Side-chain swaps in a nanobody against glutaredoxin

The target is glutaredoxin: MIEIYGIPKEAYHCYGCISAMKLLDDLGIPYTLKPVFKQVGVDIIPDRDMIEELAGRLNSKSLRFVYPQIFINNEHIGGYKELRAIYDY

The starting nanobody, numbered sequentially along its chain, is: EVQLVESGGGLVQAGGFLRLSCELRGSISNIIGMAWFRQAPGKEREFVAGMSRTTAYSEFVKGRFTISRDNAKSTVYLQMSSLKPEDTAIYFCARFALVRIGGIPDIKIYWGRGTQVTVSS

This is the structural model for those sequences.
Amino acid sequence: MIEIYGIPKEAYHCYGCISAMKLLDDLGIPYTLKPVFKQVGVDIIPDRDMIEELAGRLNSKSLRFVYPQIFINNEHIGGYKELRAIYDY
Amino acid sequence: EVQLVESGGGLVQAGGFLRLSCELRGSISNIIGMAWFRQAPGKEREFVAGMSRTTAYSEFVKGRFTISRDNAKSTVYLQMSSLKPEDTAIYFCARFALVRIGGIPDIKIYWGRGTQVTVSS
Repeated sequence: MIEIYGIPKEAYHCYGCISAMKLLDDLGIPYTLKPVFKQVGVDIIPDRDMIEELAGRLNSKSLRFVYPQIFINNEHIGGYKELRAIYDY
Repeated sequence: EVQLVESGGGLVQAGGFLRLSCELRGSISNIIGMAWFRQAPGKEREFVAGMSRTTAYSEFVKGRFTISRDNAKSTVYLQMSSLKPEDTAIYFCARFALVRIGGIPDIKIYWGRGTQVTVSS
């Protein structure tokens, strides 16, 4: 099971997020996007509950992260750079 | 049937070096990548270095560690230099494979048993 904490396109352009999802899509591997922004009315704002979930999984005192943050079978891999380095297209 | 065997760990002084090896005994179909992880006491297991066509290193080891492979020996290496007490951990090798579970593509992680690295000041 693969999970990607990432910034959805509606909020900001996240090259790493888009690239990680494309890499998995090209392999046909399913994943769960866990968006760190949410829509509230007409606004798109940080999803604090999702960000705190990530911080808990990383045992982090900070809520500031570089995105994406990727987990494979509950193992923290890192971002797109790390995912690409364990994948043999 | 499939076994990943790490070796090369041990006790070393700060500033020293070690070379870890991870041999695959048996075979794994559709390997897509290889990596080293580490786990210090009381901490979660964390990514150290990964290799496929490209390489990546965690920020804490960048410039000090090098991942490499010898396909003829089915072996992955981690060359460790400028070792620090903070590098003390059990080091695990991993291999990532494409599999199908009920016809759905997925990634399977094969883990080694780990090798202890202890860096004293």

All structures and effects on binding here are computed predictions, with nothing measured.

Grafting Ile32→Arg onto the starting design greatly improves its predicted grip on the target. In CDR1, the isoleucine rests against target Tyr87 and shares a backbone hydrogen bond with Asp88. Arginine gives up that bond but reaches both Tyr87 and Tyr89, plausibly because a long cationic side chain suits aromatic rings. This variant becomes the parent.

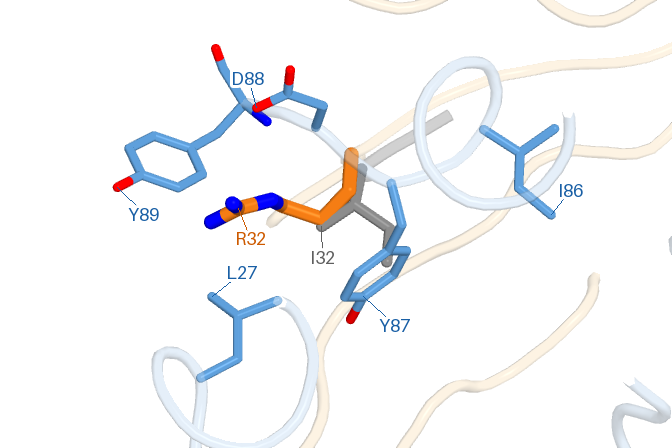
Ile32→Arg, with the old side chain gray, the new one orange, and target Leu27 and Ile86 through Tyr89 blue. In every panel, a dashed line is a polar contact in that particular model; the text follows the consensus of the predictions, so the two can differ.

The Arg53→His variant is predicted to bind more weakly than the parent. This CDR2 arginine lies along target Asp88 and Tyr89 and hydrogen-bonds to the backbone of each. Histidine only touches Asp88, perhaps for lack of reach.

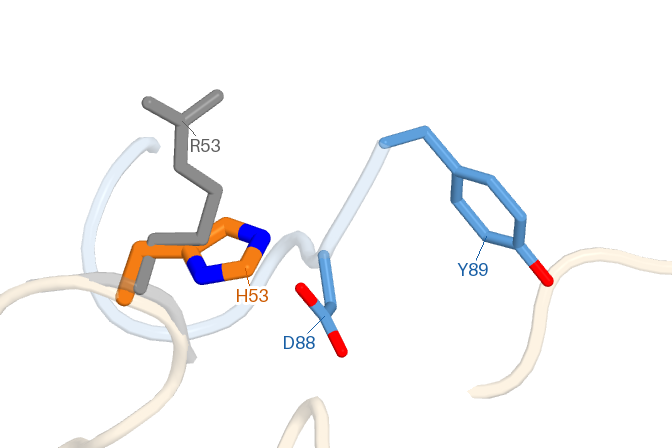
Arg53→His beside target Asp88 and Tyr89.

Modeled next is Ser52→Tyr, which appears to impair binding severely. The CDR2 serine hydrogen-bonds to the target backbone at Arg84, Ala85 and Asp88. With tyrosine, the nanobody cannot be placed reliably, suggesting that a large ring does not fit here.

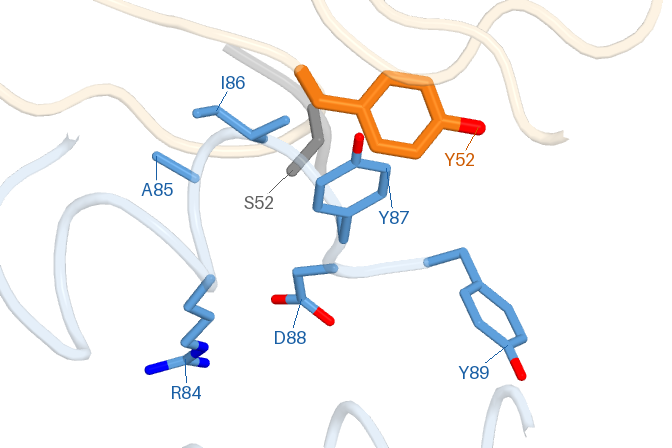
Ser52→Tyr with target Arg84 through Tyr89.

Putting Ser52→Thr into the parent sharply loosens its predicted grip. Threonine keeps a hydroxyl, yet again no dependable bound arrangement emerges. Serine probably sits so close to the target backbone that even an added methyl group interferes.

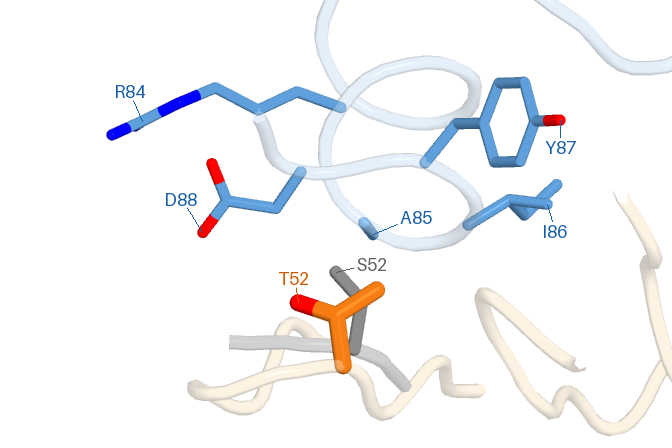
Ser52→Thr with target Arg84 through Asp88.

With Arg32→Tyr, the binder is expected to bind far more weakly than the parent. Tyrosine keeps target Tyr87 but trades Tyr89 for Leu27, while binder Ile104 leaves target Pro30. Both isoleucine and tyrosine miss Tyr89 from this position, which may be why arginine does better.

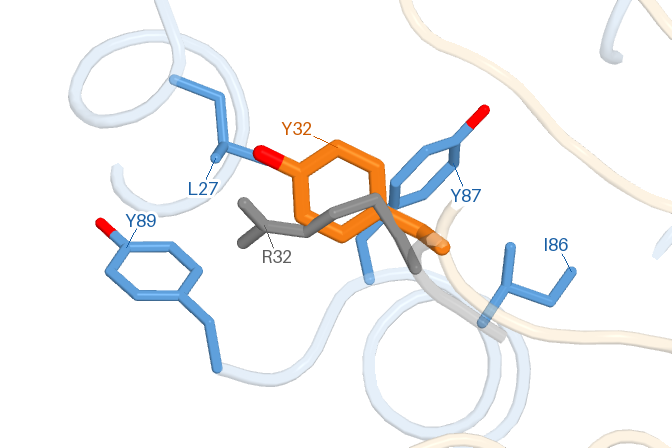
Arg32→Tyr among target Leu27, Ile86, Tyr87 and Tyr89.

In the model, Ile109→Val appears to weaken binding greatly. The CDR3 isoleucine presses against target Ile72, whereas valine, one carbon smaller, only grazes Ile72 and Asn73. Lost hydrophobic packing is the likely cost, and new contacts from binder Arg45 and Ser52 do not make up for it.

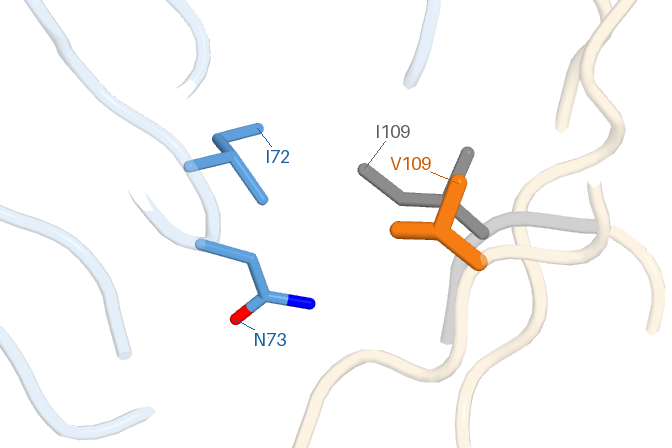
Ile109→Val near target Ile72 and Asn73.

Grafting Ile107→Met onto the parent leaves its predicted grip about unchanged. This CDR3 isoleucine meets target Ile2, Ile29, Ile72 and Tyr87. Methionine retains just the last two, while binder Arg32 gains a hydrogen bond to the target backbone at Tyr87. A flexible hydrophobic chain seems tolerable, but the parent keeps isoleucine.

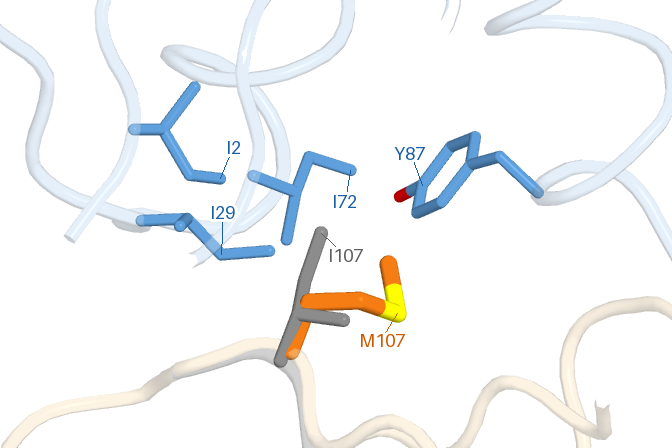
Ile107→Met among target Ile2, Ile29, Ile72 and Tyr87.

The Gly33→Asp variant is computed to bind much more weakly than the parent. In CDR1, the glycine forms a backbone-to-backbone hydrogen bond with target Ile86. Aspartate yields no trustworthy complex, possibly because such a close approach leaves little space for a side chain.

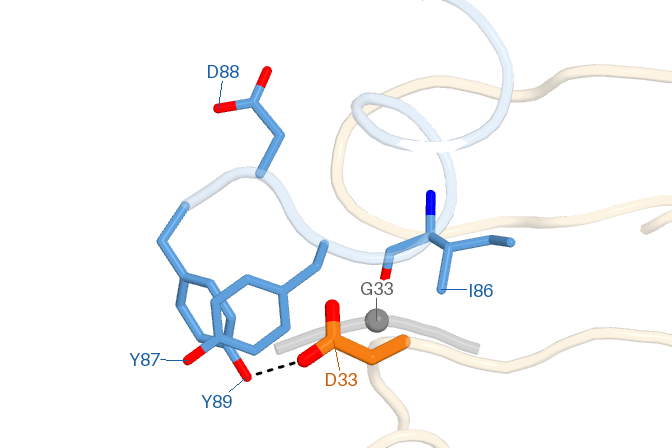
Gly33→Asp beside target Ile86 through Tyr89.

When Gly33→Thr is modeled, it appears to damage binding badly. The nanobody's placement is again uncertain, so its new contacts cannot be read. Since threonine is neutral, bulk or the loss of glycine's backbone freedom explains both swaps better than charge does.

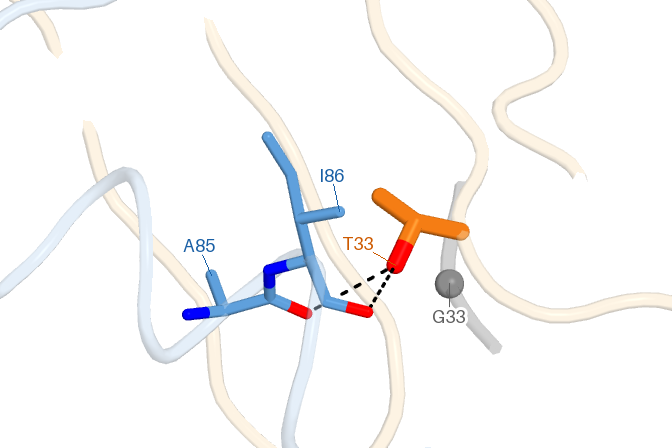
Gly33→Thr beside target Ala85 and Ile86.

Introducing Arg53→Tyr greatly loosens the parent's predicted hold. Tyrosine still lies against target Asp88 and Tyr89 but, like histidine, lacks arginine's hydrogen bonds to them. Binder Arg32 also loses target Tyr87, and binder Gly33 its bond to Ile86, so the larger ring may unsettle CDR1 as well.

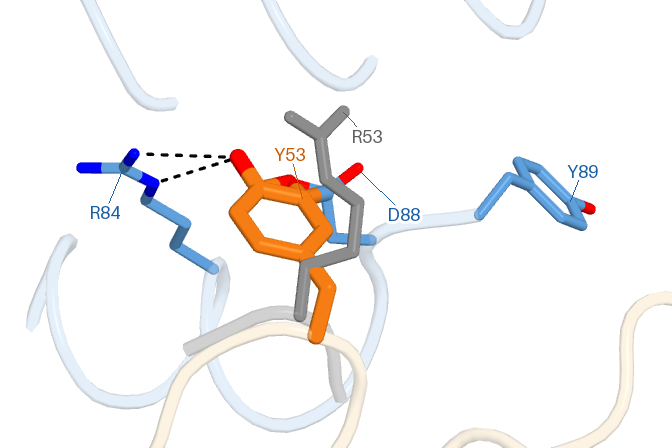
Arg53→Tyr with target Arg84, Asp88 and Tyr89.

With Ala97→Met, predicted binding is weaker than the parent's. The CDR3 alanine's backbone hydrogen-bonds to target Tyr87, whereas methionine makes no lasting target contact. Binder Arg32 loses Tyr87 too, and binder Ser52 loses hydrogen bonds to target Arg84 and Ala85. The extra bulk may act indirectly, by shifting the neighboring loops.

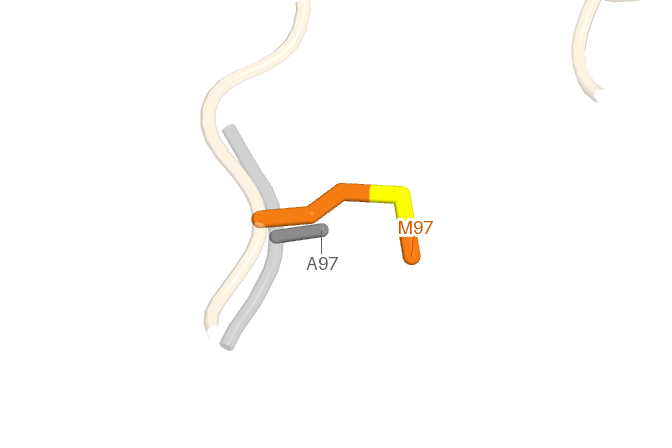
Ala97→Met, with no target residue near enough to draw.

The next swap modeled is Met34→Trp, and it appears to enhance binding. This CDR1 methionine only brushes target Ala85 and Ile86, and tryptophan only Ile86. Elsewhere, binder Phe47 gains target Ile77, binder Ser52 gains Tyr89, and binder Lys62 no longer sits near the like-charged target Lys81, although binder Met51 and Ala97 lose backbone hydrogen bonds. The benefit may come from reseating the nanobody. This variant becomes the parent.

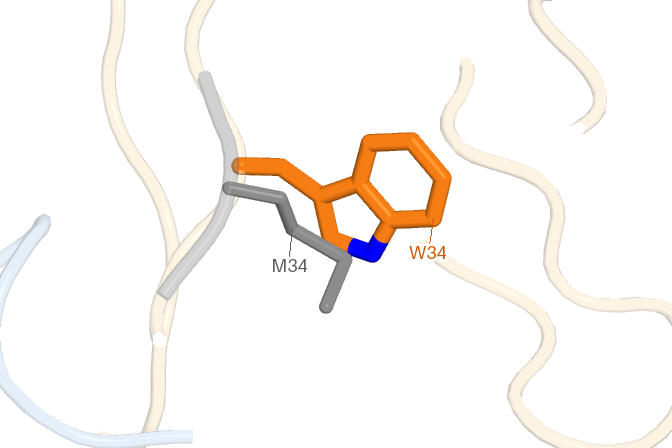
Met34→Trp, with no target residue close enough to show.

Adding Gly33→Met to this parent loosens its predicted grip. Glycine's backbone hydrogen bonds, now to target Ile86 and Asp88, give way to packing against Ala85 and Ile86, and binder Arg32 loses target Tyr87. Hydrophobic contact apparently cannot replace the close backbone pairing that glycine allows.

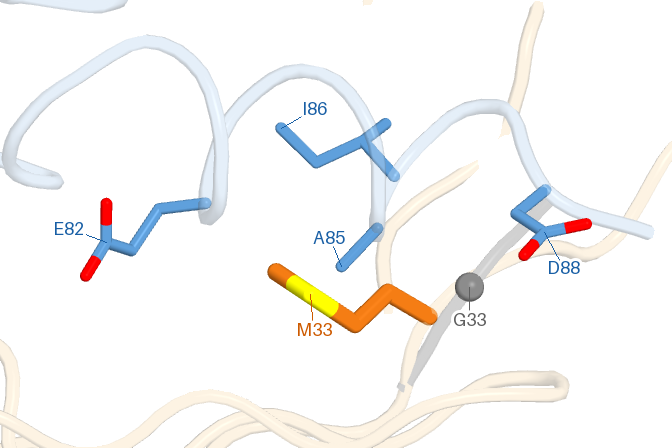
Gly33→Met with target Glu82, Ala85, Ile86 and Asp88.

The Asp106→Thr variant is predicted to bind more strongly than the parent. The CDR3 aspartate skims target Met1, Ile2 and Ile29, and threonine skims only Ile29, so the contacts do not explain the gain. Removing a charge beside a hydrophobic patch is one possibility. This swap is carried into the new parent.

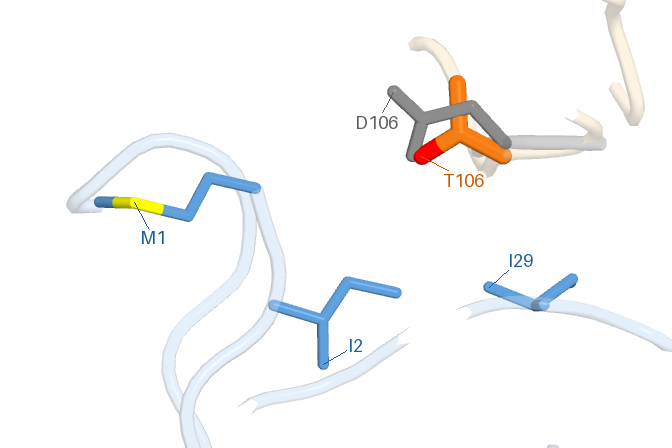
Asp106→Thr near target Met1, Ile2 and Ile29.

As modeled, Ala56→Ser appears to impair binding heavily. Both residues at this CDR2 position sit against target Lys81 and Glu82, and serine even adds a hydrogen bond to Glu82. Nothing in these contacts accounts for the drop, though burying a hydroxyl can cost more in lost hydration than its new bond repays.

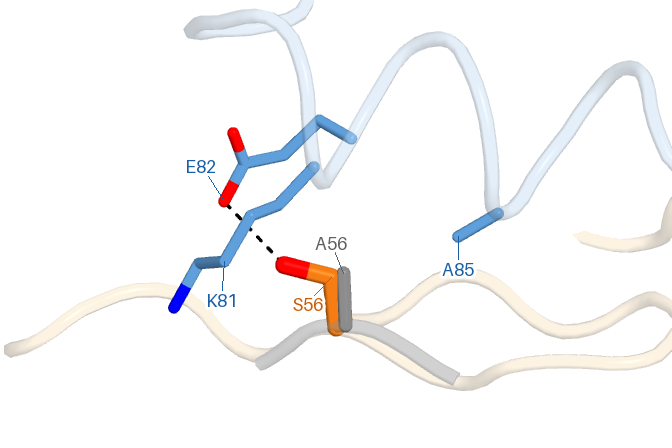
Ala56→Ser beside target Lys81, Glu82 and Ala85.

Grafting Ile107→Tyr onto the parent greatly weakens its predicted grip. Isoleucine nestles among target Ile2, Ile29 and Ile72. Tyrosine drops Ile29 and hydrogen-bonds to Asn73 and the Met1 backbone. Meanwhile binder Phe96 loses target Ile77, and binder Ile109 loses Ile72 and Glu75. Methionine also gives up Ile29 yet is tolerated, so the likelier problem is a rigid ring displacing its neighbors.

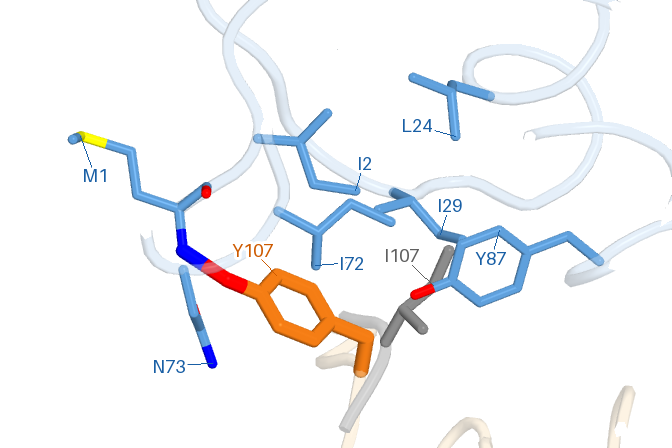
Ile107→Tyr among target residues including Met1, Ile2, Ile29, Ile72 and Asn73.

The best design overall carries Ile32→Arg + Met34→Trp + Asp106→Thr and is predicted, with a confidently modeled interface, to bind far better than the start: EVQLVESGGGLVQAGGFLRLSCELRGSISNIRGWAWFRQAPGKEREFVAGMSRTTAYSEFVKGRFTISRDNAKSTVYLQMSSLKPEDTAIYFCARFALVRIGGIPTIKIYWGRGTQVTVSS

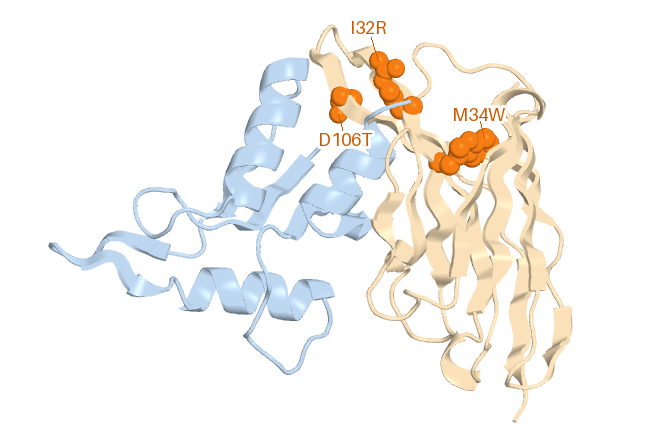
The final complex, with the target pale blue, the binder pale orange and the changed side chains as orange spheres.

The predictions favor a binder that fits closely along target Arg84 through Tyr89. That means glycine at binder position 33 and serine at 52, both small enough to hydrogen-bond to the target backbone. Beside them, they favor long, flexible arginines at 32 and 53, lying against the target's terminal Tyr87, Asp88 and Tyr89.

On the hydrophobic patch of target Ile2, Ile29 and Ile72, they favor aliphatic CDR3 side chains: isoleucine or methionine at 107, and the full length of isoleucine at 109. Alanine is preferred at binder position 56, while Trp34 and Thr106 help with little direct contact. The binder's framework also takes part, untested by any swap, with Phe37 on target Ile77, Phe47 on Glu82, and Arg45 in a salt bridge with Glu75.

The predictions argue against added bulk at binder positions 33, 52 and 97, against aromatic rings at 32, 53 and 107, and against shortening 109. They also caution against judging a swap by its new hydrogen bonds, since serine at 56 and tyrosine at 107 both gain such bonding and fare much worse.